# Nanobody substitutions against peptidyl-prolyl cis-trans isomerase

Target, peptidyl-prolyl cis-trans isomerase: MVVISTSKGDIHIQLDTENTPVTAENFLNYVREGFYDNTIFHRVIAGFMIQGGGLNSDMEQKPTQSPIQNEAKSGKQNKRGTIAMARTMDPHSATAQFFINVADNGFLNYSGDNMQGFGYCVFGEVVEGMDVVDAIAKVKTGQSHGHADVPAEEVSILAVKEV

Starting nanobody, numbered sequentially along the chain: QVQLVESGGGSVQAGGSLRLSCAASGYTVSTNDNAWFRQAPGKGDERVAVIMAEGGTTNYADSVKGRFTISQDNAKNTVYLQMNSLKPEDTALYYCASKPPLQIDDKYGNWGQGTQVTVSS

Predicted structure:
């Protein structure tokens, strides 16, 4: 279990160590080294998801460790309230950035071992604070530092703690 | 296999309008971020507009904001760029591109061949 403490309140996440053990351990390693402290939710889209955990308040990407394999095949579906890994076009490129689904996003699910079908690996779910997630998803957004859908007023991730 | 095929380019006088189409196959346009880029003579590529997956927010380059509108028609699997109040500076090869939605970089992996837009003064 982890708690994401944000400038808009706390989000409580139950990790899926059973179906996505590599992904859950990767996330916990970043949590334990304080990587997520003072990062932001830099991309939010109402009705879709909130994305963060990779950028500082200056909108600069923090250095990460090596990427991990994509466990979406064994993971749960991208339903409202699930947490999943962002990545590049390479399915096996997730590092630290994550997103929280605010709707059932079935198009993000695993459908096959190919570039189009690998999907996005769910590795946990919100068990408390979904109202905080919804509030973050509804903030006013604009363009900043070359990124789209950036909260007009910063939404900070103050800390992420294992509990 | 993803394919993107642009159409609707041509010559127009300054102040005129054009509508570009990007017919997509091999993926559903609503599942990706889709963008229009342009390359003017002697210049690098510029992303002029993007529409995020699931009909999310749109974003525009400052040079086209208020004049261009990106949209998509999911039933036709097609992305559009409505270009109004065209200027000679908008003369370029215009091409569409797509990438999966939850990427941590801005790298587009699928590109069209492009359609020429020429705006005369």
């Amino acid at each position: 279990m982890v708690v994401i403490s944000t400038s808009k309140g706390d989000i409580h996440i139950q990790l899926d160590t059973e179906n996505t053990p590599v992904t859950a351990e990767n996330f916990l390693n970043y949590v334990r080294e304080g990587f997520y402290d003072n990062t932001i939710f830099h991309r939010v889209i109402a009705g879709f998801m909130i994305q963060g955990g990779g950028l500082n308040s200056d909108m600069e990407q923090k250095p990460t460790q090596s990427p991990i394999q994509n466990e979406a095949k064994s993971g749960k579906q991208n339903k409202r309230g699930t947490i999943a890994m962002a990545r590049t076009m390479d399915p096996h490129s997730a590092t630290a950035q994550f997103f929280i689904n605010v709707a059932d996003n079935g198009f993000l699910n695993y459908s096959g071992d190919n570039m189009q079908g690998f999907g996005y690996c769910v590795f946990g779910e919100v068990v408390e604070g979904m109202d905080v997630v919804d509030a973050i998803a509804k903030v006013k957004t604009g363009q900043s530092h070359g990124h789209a859908d950036v909260p007009a007023e910063e939404v900070s991730i103050l800390a992420v703690k294992e509990v | 296999q993803v394919q993107l095929v642009e159409s609707g380019g041509g010559s127009v006088q300054a102040g005129g309008s054009l509508r570009l189409s990007c017919a997509a196959s091999g993926y559903t346009v609503s599942t990706n971020d889709n963008a229009w880029f342009r390359q003017a003579p002697g210049k690098g590529d510029e992303r002029v507009a993007v529409i995020m997956a699931e009909g999310g927010t749109t974003n525009y380059a400052d040079s086209v904001k208020g004049r261009f509108t990106i949209s998509q028609d999911n039933a036709k699997n097609t992305v559009y760029l409505q270009m109004n109040s065209l200027k000679p500076e908008d003369t370029a090869l215009y091409y569409c591109a797509s990438k999966p939605p939850l990427q941590i970089d801005d790298k587009y992996g699928n590109w069209g061949q492009g359609t020429q837009v020429t705006v005369s003064s």

All structures and binding outcomes described here were predicted by computation rather than measured.

## P101S

Pro101, in the binder's CDR3, formed a backbone hydrogen bond with target Arg43. Once it became serine, the binder was predicted to grip the target far more loosely than the starting design, which remained the template. The variant could not be placed reliably on the target. Serine retains the backbone carbonyl but lacks proline's rigid ring, which may have held the loop in shape.

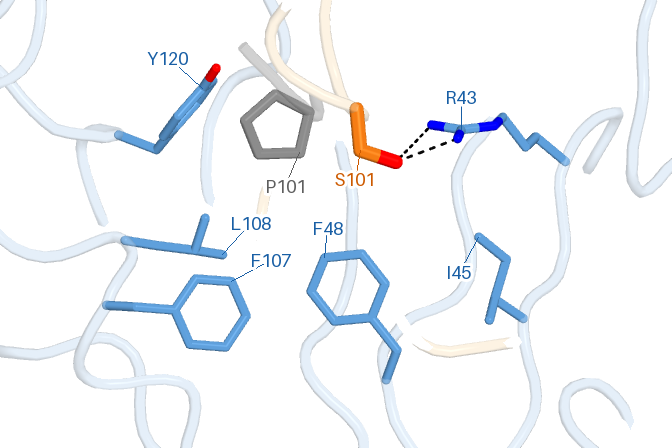
P101S, with the old side chain in gray, the new one in orange, and target residues including Arg43 and Phe107 in blue. In every panel, a dashed line is a polar contact in that particular model; some don't hold up in repeat predictions, and the text doesn't count them.

## D105H

Binder Asp105, in CDR3, only grazed target Thr88. With histidine there, predicted binding appeared diminished, and the template was kept. No dependable bound arrangement emerged. So light a contact does not explain the loss, though aspartate's charge or small size may have supported the loop.

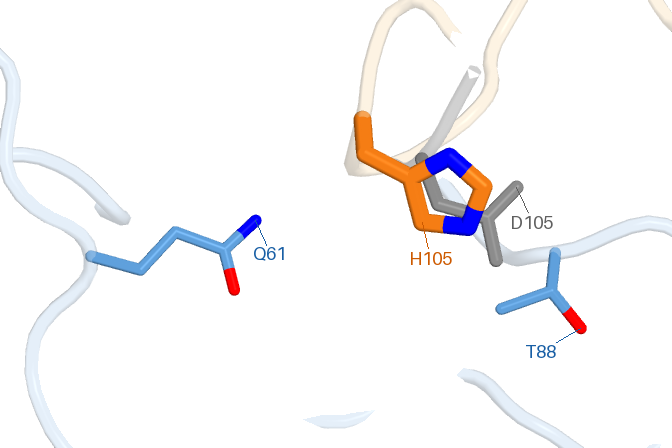
D105H beside target Gln61 and Thr88.

## P100L

Binder Pro100, in CDR3, rested against target Met89. Given leucine in its place, the variant was expected to surpass the template in binding, and it became the new template.

Leu100 kept Met89 and also reached target Gln116, which gained a contact with binder Tyr27 and a hydrogen bond with binder Asn32. Hydrogen bonds from binder Leu102 and Gln103 to the backbone of target Arg87 and Met89, respectively, were lost. Leucine's nonpolar reach, together with the recruitment of CDR1, probably outweighed those losses.

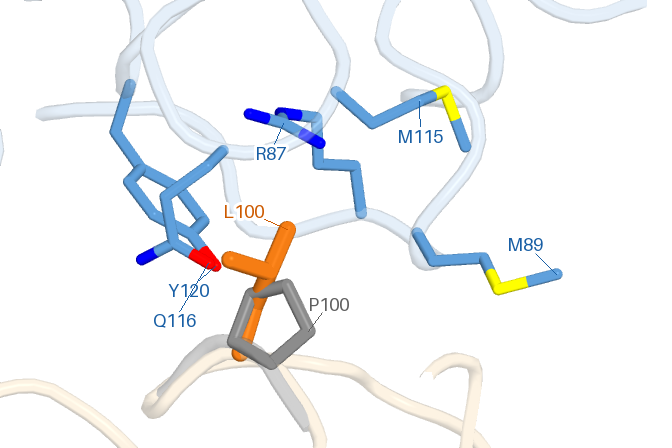
P100L near target Met89, Met115 and Gln116.

## D106L

Binder Asp106, in CDR3, had no consistent partner on the target. For the D106L variant, the computed strength of binding shrank, and the substitution was dropped.

Leu106 merely brushed target Gly146. Binder Leu102 regained its backbone hydrogen bond with target Arg87, but binder Leu100 lost target Gln116. The new hydrophobic side chain apparently found little to bury against and may have shifted the loop.

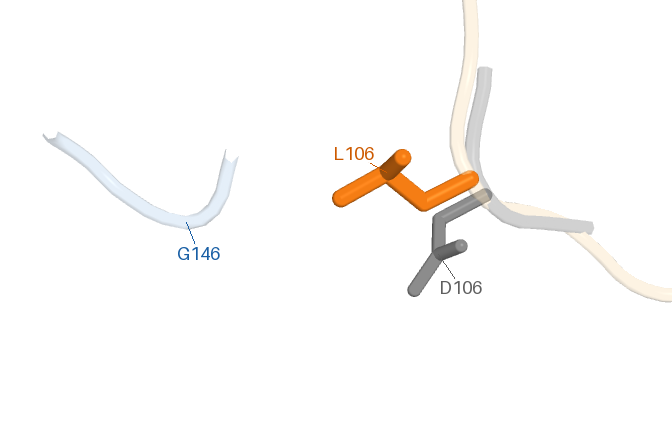
D106L next to target Gly146.

## I104K

Binder Ile104, in CDR3, lay against target Ala86, Arg87, Thr88 and Gln97 and shared a backbone hydrogen bond with Arg87. Once lysine replaced it, the modelled grip was looser than the template's, so isoleucine stayed.

Lys104 kept all of these except Ala86 and hydrogen-bonded to target Thr95 and the Ser93 backbone. Binder residues 101 to 103 gained contacts too, while binder Leu100 lost target Gln116. The added hydrogen bonds probably could not offset losing a snug nonpolar side chain and confining a charge.

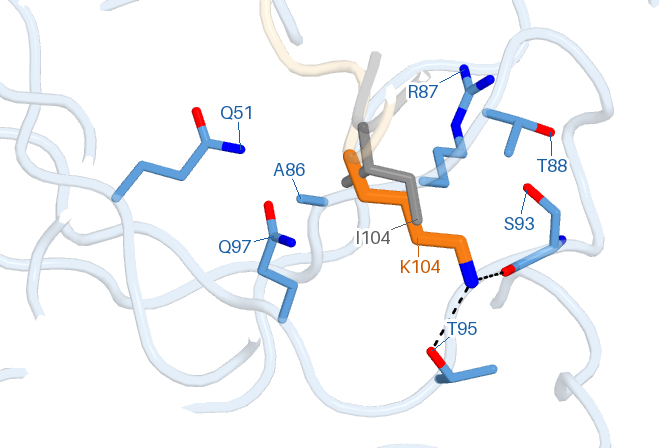
I104K among target Ala86, Arg87, Thr88, Ser93, Thr95 and Gln97.

## P101L

In the template, binder Pro101 touched target Phe107 as well as hydrogen-bonding to target Arg43. In the presence of leucine, predicted binding appeared greatly diminished, and proline was retained. The model found no convincing placement. Since a hydrophobic replacement fared as poorly as serine had, the ring's shape and backbone restraint seemed to matter more than hydrophobicity alone.

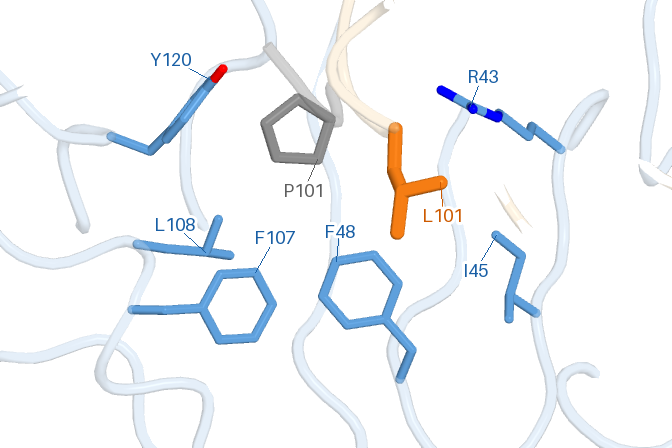
P101L with target Arg43, Phe48, Phe107 and Leu108.

## L100Y

Binder Leu100 contacted target Met89 and Gln116. Given tyrosine there, the variant was expected to fall short of the template in binding, and it was set aside.

Tyr100 kept both partners and added target Met115, and binder Leu102 recovered its backbone bond to target Arg87. However, binder Tyr27 and Asn32 both lost target Gln116, and Leu102 lost its backbone hydrogen bond to target Tyr120. The aromatic ring may have been too bulky to let the neighboring residues settle as they did around leucine.

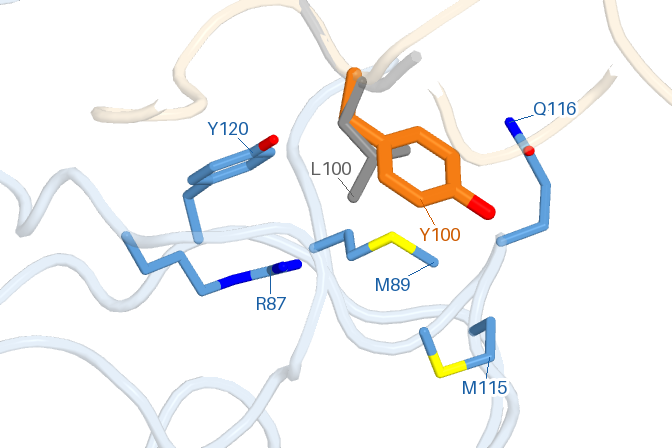
L100Y near target Met89, Met115, Gln116 and Tyr120.

## N59Y

Binder Asn59, in CDR2, hydrogen-bonded to target Gln143. For the N59Y variant, the predicted strength of binding persisted at about the same level, and the template was unchanged.

Tyr59 gave up that bond, leaned against target Gln143 and Ala148, and hydrogen-bonded to target Asp149, including its backbone. These interactions were probably an even trade for the original one.

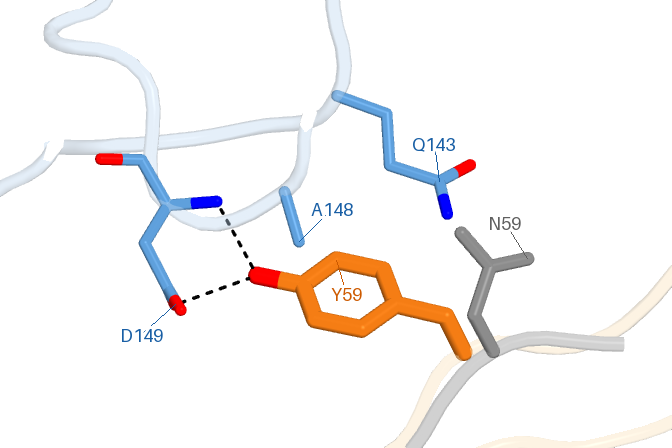
N59Y beside target Gln143, Ala148 and Asp149.

## Q103W

Binder Gln103, in CDR3, lay along target Thr88 and Met89. Once it became tryptophan, the binder was predicted to hold the target much more loosely, and the substitution was discarded. The variant had no trustworthy bound structure. A large, rigid indole may simply not have fitted between the loop's neighboring contact residues and the target.

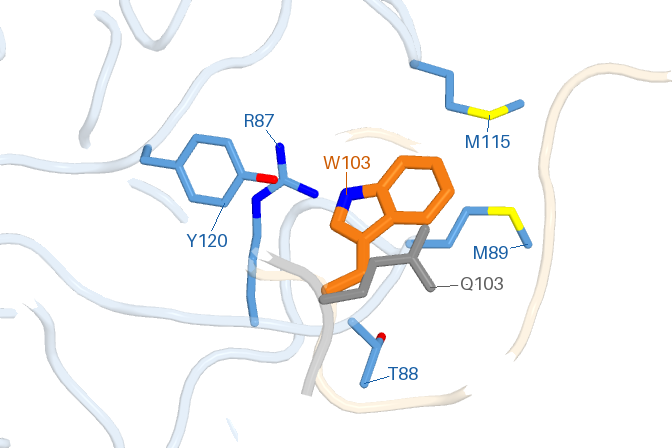
Q103W near target Arg87, Thr88 and Met89.

## T31N and E54A

Binder Thr31, in CDR1, touched target Phe107, while binder Glu54, in CDR2, touched target Phe48 and Phe107. With asparagine at 31 and alanine at 54, modelled binding appeared enhanced, and this variant became the template.

Both positions kept the same partners, so the contacts did not explain the gain. Removing a negative charge from beside the aromatic rings could have helped, but neither substitution was tested alone and neither can take the credit.

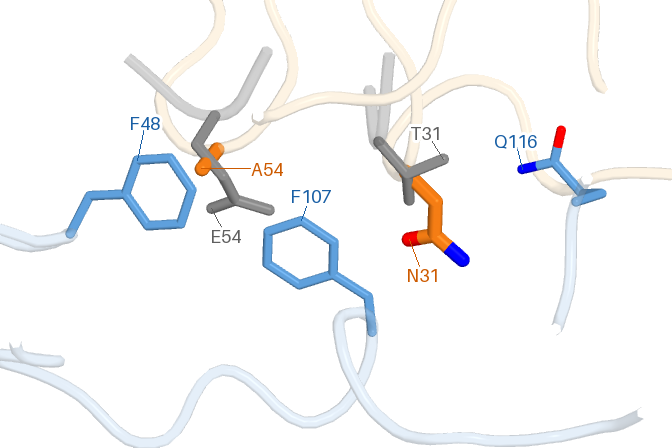
T31N and E54A with target Phe48, Phe107 and Gln116.

## L102V and Q103S

Binder Leu102 sat in a hydrophobic pocket of target Phe48, Met49, Phe99, Leu108 and Tyr120, with a backbone hydrogen bond to Tyr120. Binder Gln103 still lay along target Thr88 and Met89. Given valine at 102 and serine at 103, the variant was expected to roughly equal the template in binding, and it was not carried forward.

Val102 lost target Leu108 but reached Gln51 and Ala86, and Ser103 exchanged its contacts for a backbone hydrogen bond to Gln51. Binder Gly26 replaced Asn32 and Leu100 at target Gln116, binder Ala53 replaced Asn31 at target Phe107, and binder Lys99 approached the similarly charged target Arg43. Gains and losses seemingly balanced, though the two substitutions' effects could not be separated.

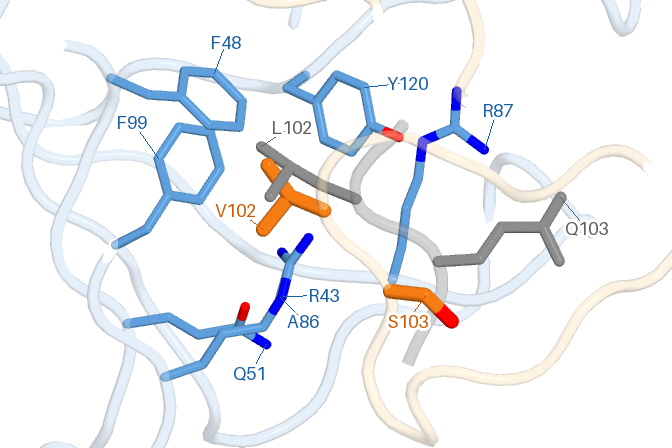
L102V and Q103S among target Phe48, Gln51, Ala86, Phe99 and Tyr120.

## L102I

Binder Leu102, still in its hydrophobic pocket, was next changed alone to isoleucine. For this variant, the predicted strength of binding shrank, so leucine stayed.

Ile102 traded target Leu108 for Ala86, and binder Lys99 again neared target Arg43. Binder Ala53 took over target Phe107 from Asn31, binder Leu100 moved from target Gln116 to Met89, and binder Asp105 lost target Thr88. Branching close to the backbone may have suited the pocket less well. If valine carried a similar cost, its smaller size or the accompanying Ser103 might have compensated.

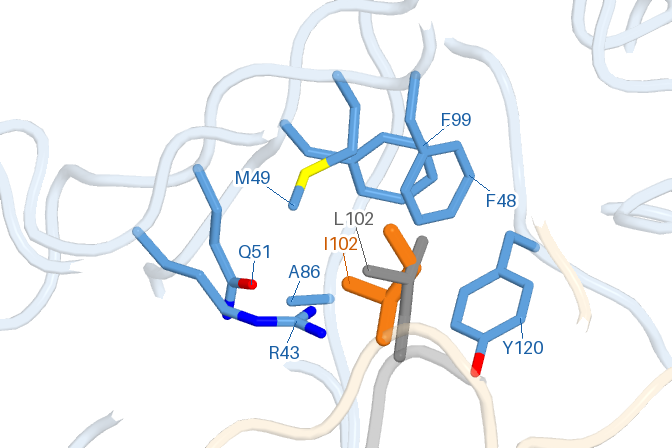
L102I among target Phe48, Met49, Ala86, Phe99 and Tyr120.

## M52D

Binder Met52, in CDR2, made only glancing contact with target Arg43 and Ala148. Once it became aspartate, the binder was predicted to grip more tightly, and the variant became the template.

Asp52 formed a salt bridge with target Arg43, which was also paired with binder Asp33, and binder Leu100 regained target Met89. The attraction to the arginine probably outweighed any repulsion from nearby target Asp149.

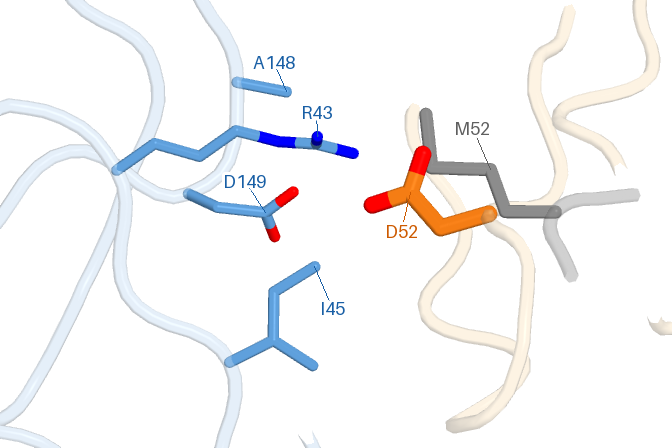
M52D with target Arg43, Ile45, Ala148 and Asp149.

## P101N

Binder Pro101 now nestled against target Phe107, Leu108 and Tyr120 and retained its backbone bond to Arg43. In the presence of asparagine, computed binding appeared sharply diminished, and the template stood. As with serine and leucine, the binder's position was left uncertain, again suggesting a need for proline's compact, constraining ring.

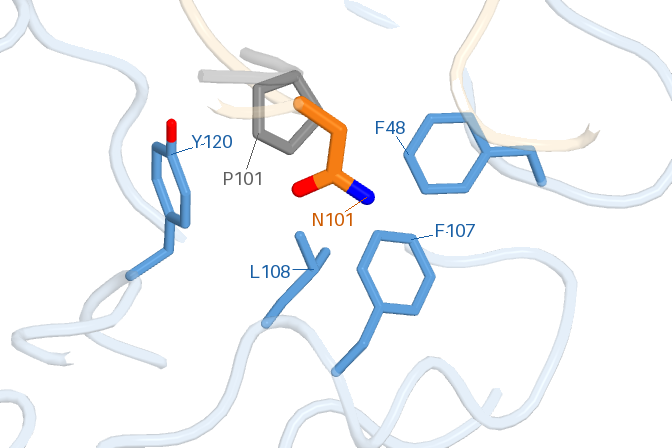
P101N laid onto the template's pose, with target Phe48, Phe107, Leu108 and Tyr120.

## I104G

Binder Ile104 still contacted target Ala86, Arg87, Thr88 and Gln97. Given glycine there, the variant was expected to fall far short of the template in binding, and it was not adopted.

Gly104 kept the backbone bond to target Arg87 and added one to Gln97, but all side-chain packing vanished. Binder Arg47 and Gln103 gained hydrogen bonds to target Gly146 and Gln51, respectively, while binder Leu100 lost target Gln116. As with lysine, extra hydrogen bonds apparently could not replace isoleucine's fit, and glycine may also have loosened the loop.

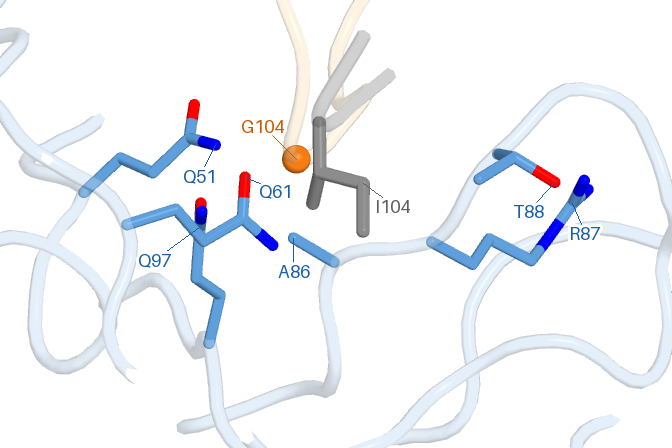
I104G among target Gln51, Ala86, Arg87, Thr88 and Gln97.

## Best design

The best design carried T31N, M52D, E54A and P100L. It was predicted to bind far better than the starting nanobody, and its interface was modelled with confidence.

Final sequence: QVQLVESGGGSVQAGGSLRLSCAASGYTVSNNDNAWFRQAPGKGDERVAVIDAAGGTTNYADSVKGRFTISQDNAKNTVYLQMNSLKPEDTALYYCASKLPLQIDDKYGNWGQGTQVTVSS

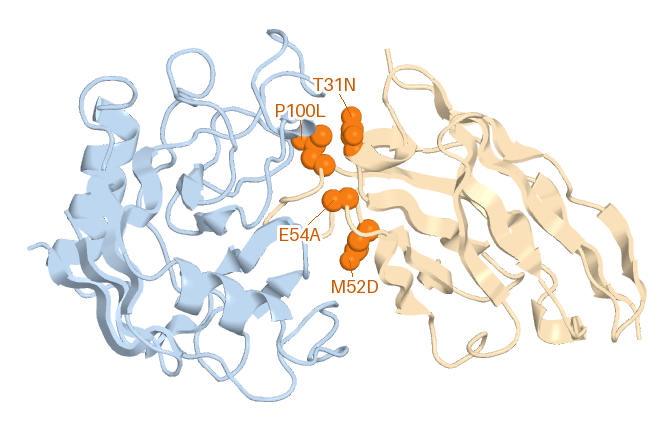
The whole final complex, with the target in pale blue, the binder in pale orange, and side chains differing from the start as orange spheres.

## What the target wants from a binder

The predictions favored an interface carried by binder CDR3 residues 100 to 104. Position 100 did best with leucine against target Met89 and Gln116, leaving room for binder Tyr27 and Asn32. Position 101 called for proline, 102 for leucine in the pocket around target Phe48 and Phe99, and 104 for isoleucine against target Ala86 and Thr88. Glutamine suited position 103, with serine tolerated alongside Val102.

Around this core, the predictions favored aspartates at binder positions 33 and 52 facing target Arg43, and Asn31 with Ala54, as a pair, beside target Phe107. Position 59 accepted asparagine or tyrosine.

They disfavored replacing binder Pro101, placing large aromatics at 100 or 103, isoleucine alone at 102, lysine or glycine at 104, and exchanging the aspartates at 105 and 106 for histidine and leucine, respectively. Added hydrogen bonds did not improve predicted binding when they came at the cost of well-fitted nonpolar side chains.